# Fitting a minibinder to a Streptomyces kinase

How can a small protein cover exposed hydrophobic side chains while satisfying the polar and charged groups scattered among them? That is the problem at this site on a Streptomyces serine/threonine protein kinase, where helices, strands and loops form a chemically mixed surface. Every structure and binding outcome here is computed rather than measured.

Target sequence: MDDPFGFSFAVPDTWAREGVKNGTQVTYAGSTGLEHLQVGVIAAAGYTSYDNFLTLEATARRKNDGYRRIRLERNTFQGRDGAVWEYTYTDEAGRLVHARDQGYVAANGTEYAILVVGHDDVWDSGLADIHQVALDTWDLT

Starting binder, 63 residues: GIKLTEKDIERALNRMLAHGDFEPGKITLIALKKDGEIFIFEIKANTIEELREKFKEEVKKFN

Folding the sequences together gives this model.
């Protein structure tokens, strides 16, 4: 997918772009209504993805029932400092949700956060691979 | 003491919005980290503009 917001990556053929929210987020939705990939875009971030994820986690712990961290770690993404944040929680409909978010700060100072969210029971059988393929094919255009 | 700037406010708001956490009419949690500490603000707003203005007011009270 070549996104007009300035990046490209691979997603399943059946996932559809839902446009830009708040000038900062693009979502590609699967057919089931919960499964999606979202890209957060923050110009002139001025902070690390690790610190960003720590602040987001603080609100997630307070907001979401059953929040459980799987990992929140610094890493390297495309030669840049990044972080990965993986977690589960129970949503308001009682569904066990699994999310994995990869963030990094590009050379121009923009932070990109590439997140896949979906039902936990299909994470290992499909969603984890979808996220990894998006990350492996990620490119700024 | 720890003082939060206009830049801190806009960065925190943008992080929360980029993550997709705003819902009109509901309480929004906005977190930021400064000098090793994490601060969480609770704000109820019907629009992003209202959210931004209320968040600025809460930060003024904090400072």

Each mutant is made from the reference, the best binder so far, and compared with it.

## 1. p.Ala18Lys + p.Ile48Leu

True or false: p.Ala18Lys + p.Ile48Leu changes binding very little.

Prediction: False; binding deteriorates sharply. Ala18, in the binder's first helix, rests against target Gly40 and Ile42, its backbone hydrogen-bonding to Thr24 and Gln25. Ile48, in the second helix, meets target Asn22. The mutant cannot be placed reliably. Lysine may overcrowd alanine's niche, although either mutation could contribute.

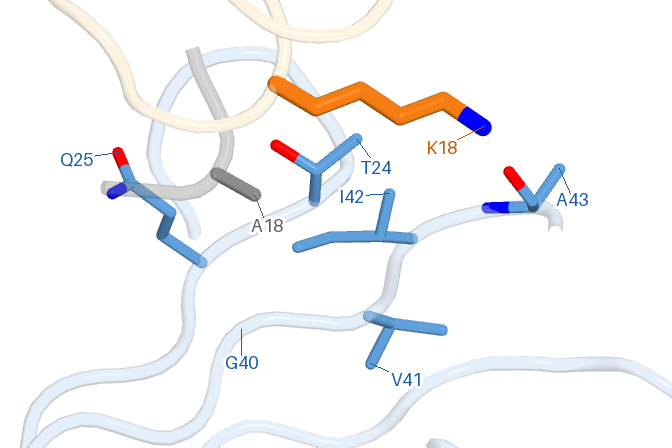
Binder p.Ala18Lys beside target Thr24, Gln25, Gly40 and Ile42, with the old side chain gray, the new orange and the target blue. Dashes in these pictures mark polar contacts in a single prediction; only those that persist from model to model count as bonds in the text.

## 2. p.Asn14Ser

Is binding preserved in the p.Asn14Ser mutant?

Prediction: Yes, essentially preserved. This first-helix position only grazes target Ile42, and serine remains peripheral, brushing Val41 through Ala43. Little seems to depend on this polar swap, and the reference stays.

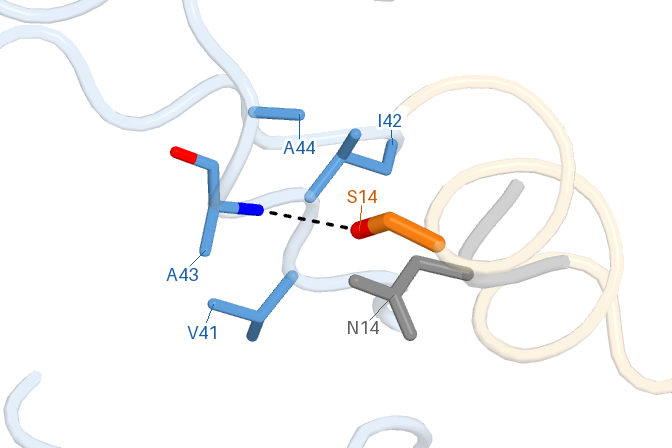
Binder p.Asn14Ser beside target Val41, Ile42 and Ala43.

## 3. p.Lys33Asn

Should we expect p.Lys33Asn to leave binding intact, or change it?

Prediction: Change it, much for the worse. Lys33, on the binder's first strand, forms a salt bridge with target Asp51. Short, neutral asparagine cannot replace that charge pair, which may explain why no dependable complex emerges.

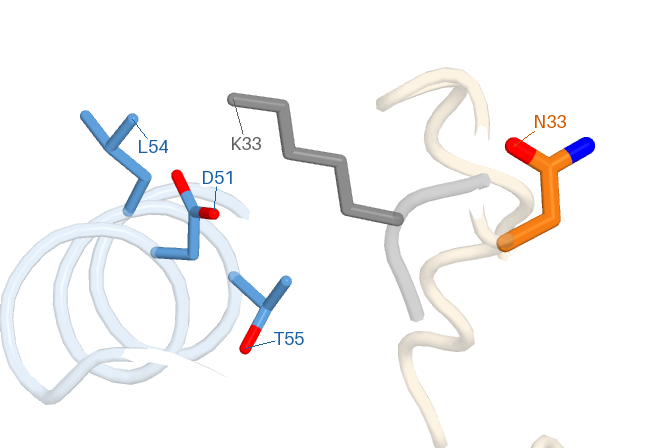
Binder p.Lys33Asn, overlaid on the reference pose, beside target Asp51, Leu54 and Thr55.

## 4. p.Asp21Asn + p.Leu32Met

Is p.Asp21Asn + p.Leu32Met an upgrade over the reference?

Prediction: No, it's a large downgrade. The binder's loop residue Asp21 skims target Leu56, Thr59 and Lys63, while its strand residue Leu32 hardly reaches Thr55. The mutant's placement is uncertain, and these faint contacts do not explain why.

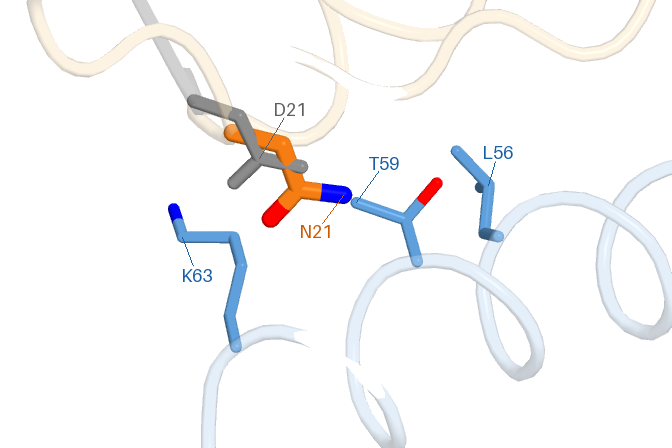
Binder p.Asp21Asn beside target Leu56, Thr59 and Lys63.

## 5. p.Lys33Arg

True or false: compared with the reference, p.Lys33Arg changes binding very little.

Prediction: False; binding improves. Arginine keeps the salt bridge to target Asp51 and adds packing against Asp51 and Tyr47, plus a backbone hydrogen bond to Tyr47. Its broad guanidinium group plausibly offers more surface with the same charge. This mutant becomes the reference.

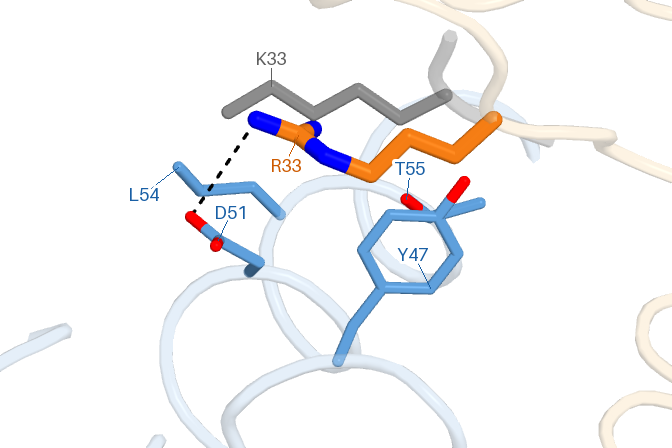
Binder p.Lys33Arg beside target Tyr47 and Asp51.

## 6. p.His19Asn

Is binding preserved with p.His19Asn?

Prediction: No, it's reduced. This first-helix position still touches target Leu56, but its backbone hydrogen bond moves from Gln38 to Gln25. Binder Arg33 also loses packing against target Tyr47 and Asp51, suggesting that histidine's larger ring helps seat the whole binder.

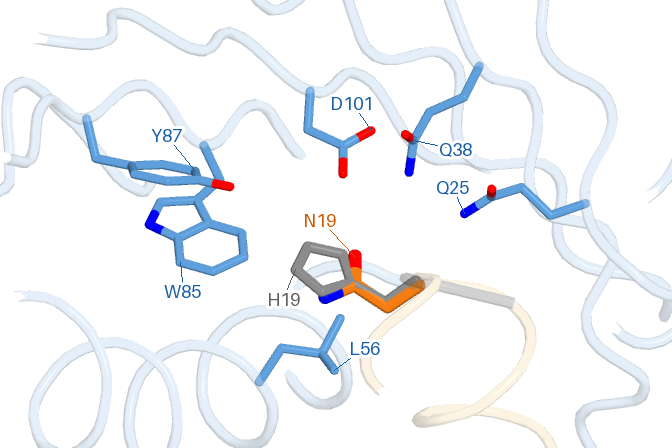
Binder p.His19Asn beside target Gln25, Gln38 and Leu56.

## 7. p.Ala31Ser + p.Ile40Thr

Should we expect p.Ala31Ser + p.Ile40Thr to leave binding intact, or change it?

Prediction: Change it, for the worse. On the binder's first strand, Ser31 stays against target Thr55 and gains a hydrogen bond to Thr59. On its second, Thr40 keeps target Arg62 but loses isoleucine's contacts with Ala58 and Thr59. Lost nonpolar packing may outweigh the new bond, though the effects are not separated.

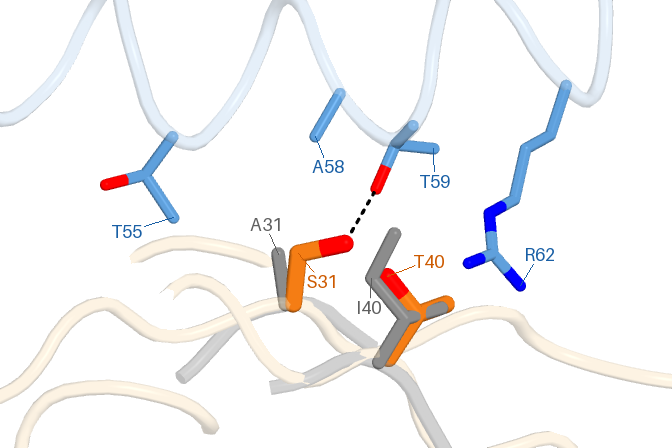
Binder p.Ala31Ser + p.Ile40Thr beside target Thr55, Ala58, Thr59 and Arg62.

## 8. p.Ile38Trp + p.Ile40Gly

Is p.Ile38Trp + p.Ile40Gly an upgrade for binding?

Prediction: No, it's a steep downgrade. On the binder's second strand, Trp38 presses against target Leu54, Thr55 and Ala58, which isoleucine only brushes. Gly40, however, gives up target Ala58, Thr59 and Arg62. Glycine may also loosen the strand, but tryptophan could share the blame.

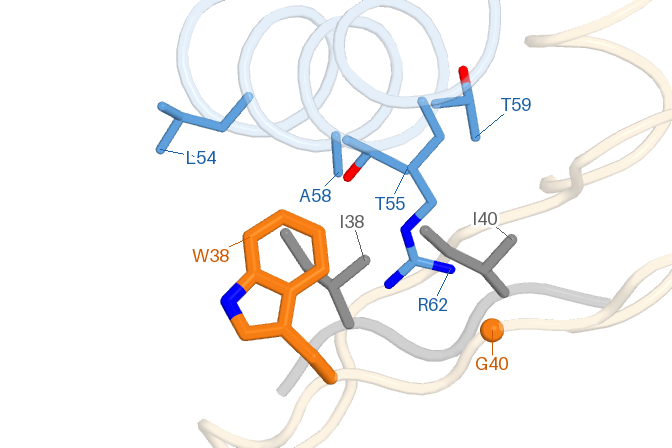
Binder p.Ile38Trp + p.Ile40Gly beside target Leu54, Ala58 and Arg62.

## 9. p.Arg11Gln + p.Leu32Ala

True or false: p.Arg11Gln + p.Leu32Ala makes little difference to binding.

Prediction: False; binding improves. In the binder's first helix, Arg11 lies along target Ala45 through Tyr47 and hydrogen-bonds to the Ala45 backbone. Gln11 instead concentrates on target Tyr47, with packing and a hydrogen bond, while binder Ala32 makes no lasting contact. The shorter amide may suit this target loop, but neither mutation earns credit alone. Both enter the reference.

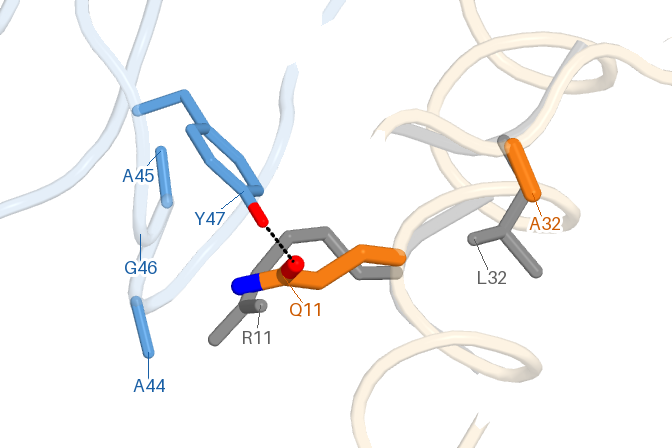
Binder p.Arg11Gln + p.Leu32Ala with target Ala45, Gly46 and Tyr47.

## 10. p.Leu29His

Is binding preserved in the p.Leu29His mutant?

Prediction: No, it's reduced. Leu29, on the binder's first strand, lies against target Thr59, Arg62 and Lys63; histidine loses Arg62. Leucine probably fits the hydrocarbon stems of these side chains better than a polar ring does.

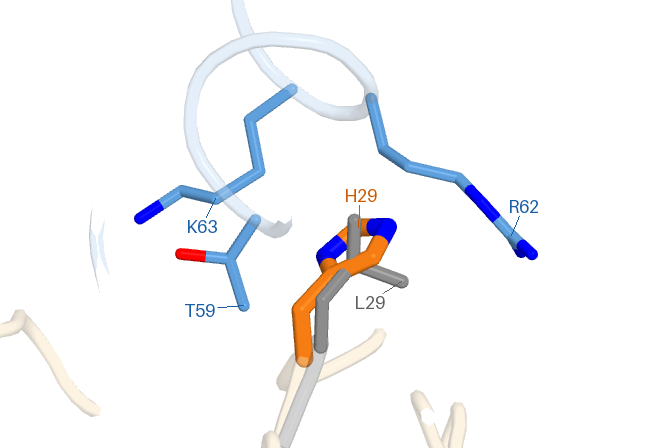
Binder p.Leu29His beside target Thr59, Arg62 and Lys63.

## 11. p.Arg33Leu

Should we expect p.Arg33Leu to leave binding intact, or change it?

Prediction: Change it, for the worse. Leucine nestles against target Tyr47 and Asp51, with a backbone hydrogen bond to Tyr47, but the salt bridge disappears. Packing apparently cannot make up for the charge.

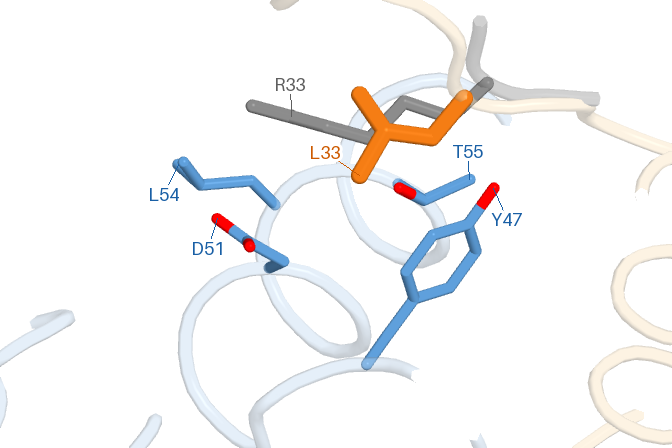
Binder p.Arg33Leu beside target Tyr47 and Asp51.

## 12. p.Arg33Ile

Is p.Arg33Ile an upgrade over the reference?

Prediction: No, it's a large downgrade. Isoleucine touches target Tyr47 and Thr55 but loses both the packing and the salt bridge with Asp51. Its branching near the backbone may make it an even poorer fit than leucine.

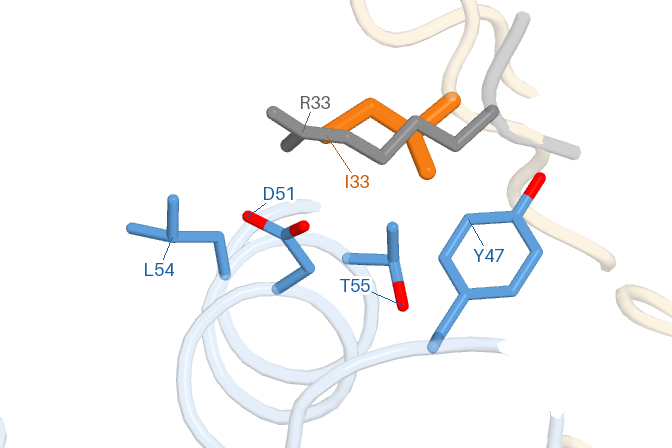
Binder p.Arg33Ile beside target Tyr47, Asp51 and Thr55.

## 13. p.Arg33Asp

True or false: p.Arg33Asp changes binding very little.

Prediction: False; binding deteriorates severely. An acid replaces the positive partner of target Asp51, and no reliable arrangement emerges. Repulsion in place of attraction is a likely cause.

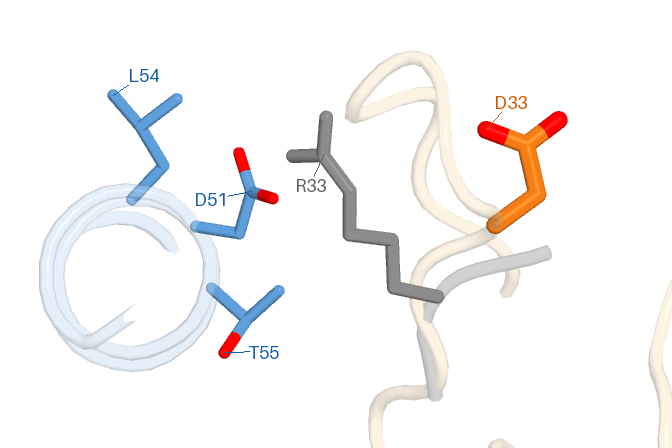
Binder p.Arg33Asp beside target Asp51, Leu54 and Thr55.

## 14. p.Gly20Gln

Is binding preserved with p.Gly20Gln?

Prediction: Yes, essentially preserved. In the binder's loop, glycine only grazes target Gln25, whereas glutamine reaches Leu56 and makes backbone hydrogen bonds to Asn22 and Gln25. Binder Ala18 and His19 lose backbone bonds, so gains and losses may cancel. The reference keeps glycine.

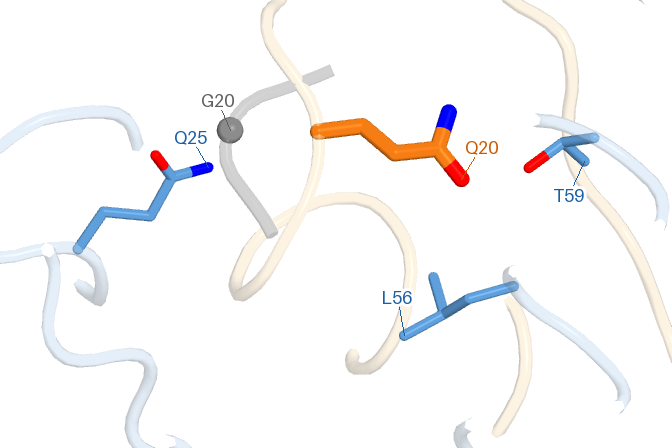
Binder p.Gly20Gln beside target Gln25 and Leu56.

## 15. p.His19Asp

Should we expect p.His19Asp to leave binding intact, or change it?

Prediction: Change it, for the worse. Contact with target Leu56 and backbone bonds to Gln25 and Gln38 persist, but the new carboxylate sits near target Asp101. Like charges probably penalize an otherwise similar fit.

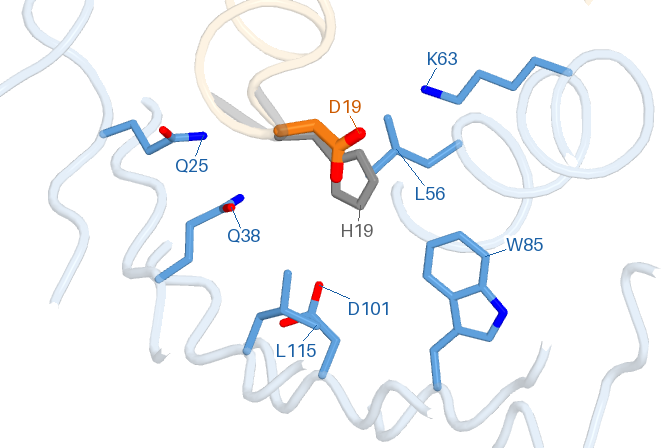
Binder p.His19Asp beside target Gln25, Gln38, Leu56 and Asp101.

## 16. p.Asp21Tyr

Is p.Asp21Tyr an upgrade for binding?

Prediction: No, it's a downgrade. Tyrosine settles against target Leu56, which aspartate only skims, but binder Gln11 and Arg15 lose packing with target Tyr47 and Thr55, respectively. A bulky ring in this loop may disturb the preceding helix.

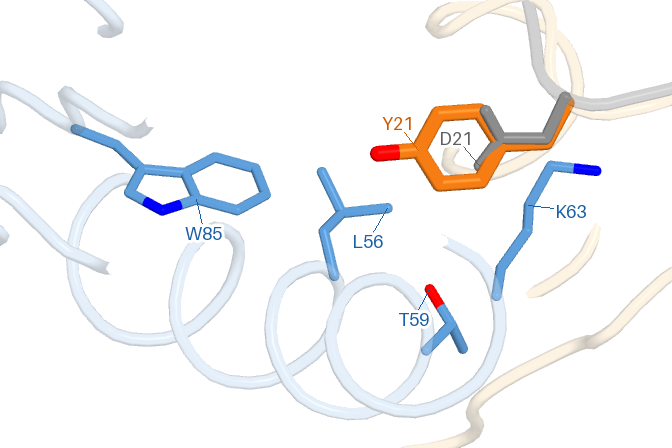
Binder p.Asp21Tyr beside target Leu56, Thr59 and Lys63.

## 17. p.Asp8Asn + p.Arg33Ile

True or false: p.Asp8Asn + p.Arg33Ile leaves binding nearly unchanged.

Prediction: False; binding deteriorates sharply. Asn8, in the binder's first helix, turns a glancing contact with target Tyr47 into a hydrogen bond. Binder Ile33 touches target Tyr47, Asp51 and Thr55 without a salt bridge. Since p.Arg33Ile alone fares similarly, it probably drives the loss.

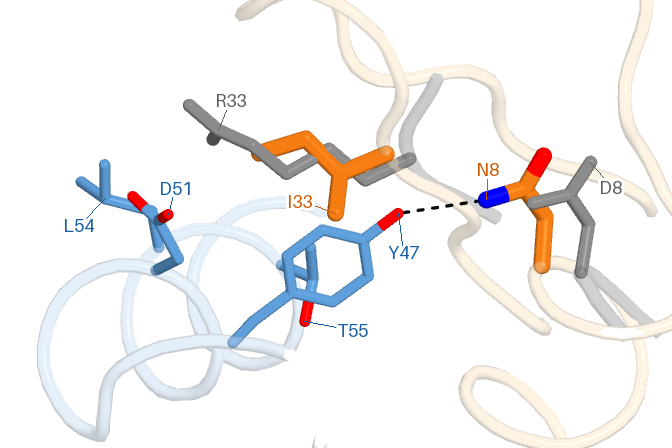
Binder p.Asp8Asn + p.Arg33Ile beside target Tyr47, Asp51 and Thr55.

## 18. p.Leu17Met + p.Ile48Tyr

Is binding preserved with p.Leu17Met + p.Ile48Tyr?

Prediction: Yes, essentially preserved. In the binder's helices, Met17 stays against target Asn22 but loses the backbone bond to Thr24, and Tyr48 drops isoleucine's contact with target Asn22. A new salt bridge from binder Glu23 to target Lys63 may compensate. Neither mutation is kept.

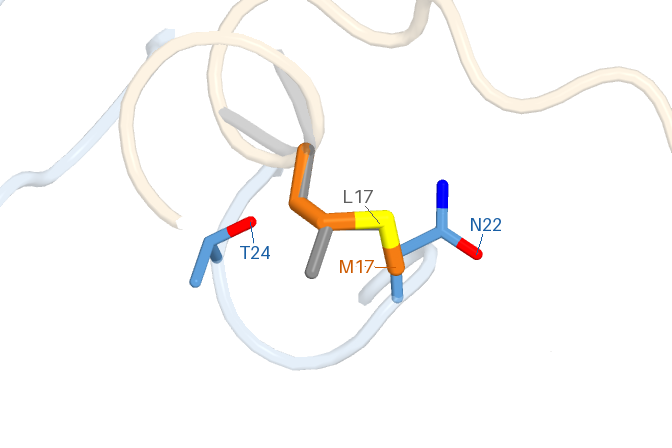
Binder p.Leu17Met beside target Asn22 and Thr24.

## What this target wants

The best design carries p.Arg11Gln + p.Leu32Ala + p.Lys33Arg. Its interface is confidently modelled, and its predicted binding is far better than the starting binder's.

Final sequence: GIKLTEKDIEQALNRMLAHGDFEPGKITLIAARKDGEIFIFEIKANTIEELREKFKEEVKKFN

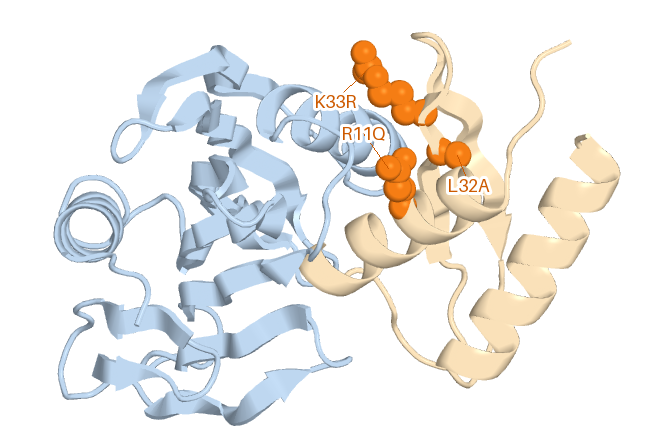
The final complex, with the target pale blue, the binder pale orange and the mutated side chains as orange spheres.

The predictions favor a long, positive side chain at binder position 33, opposite target Asp51, with arginine ahead of lysine. They also favor nonpolar Leu29 and Ile40 against the target helix around Thr59 and Arg62. Nearby, binder Ala31 and Ile38 add packing, and Glu42 pairs with target Arg62.

Along the binder's first helix, the favored arrangement has Gln11 at target Tyr47 (tested only with binder Ala32), Arg15 bonded to target Asn52, and small Ala18 followed by His19. The backbone of binder positions 17 to 19 engages target Thr24, Gln25 and Gln38.

The predictions discourage neutral or acidic residues at binder position 33, asparagine or aspartate at 19, histidine at 29 and tyrosine at 21. Paired mutations also hint against enlarging 18 or shrinking 40. A new contact is expected to help only when it outweighs the charge pairing and packing it displaces.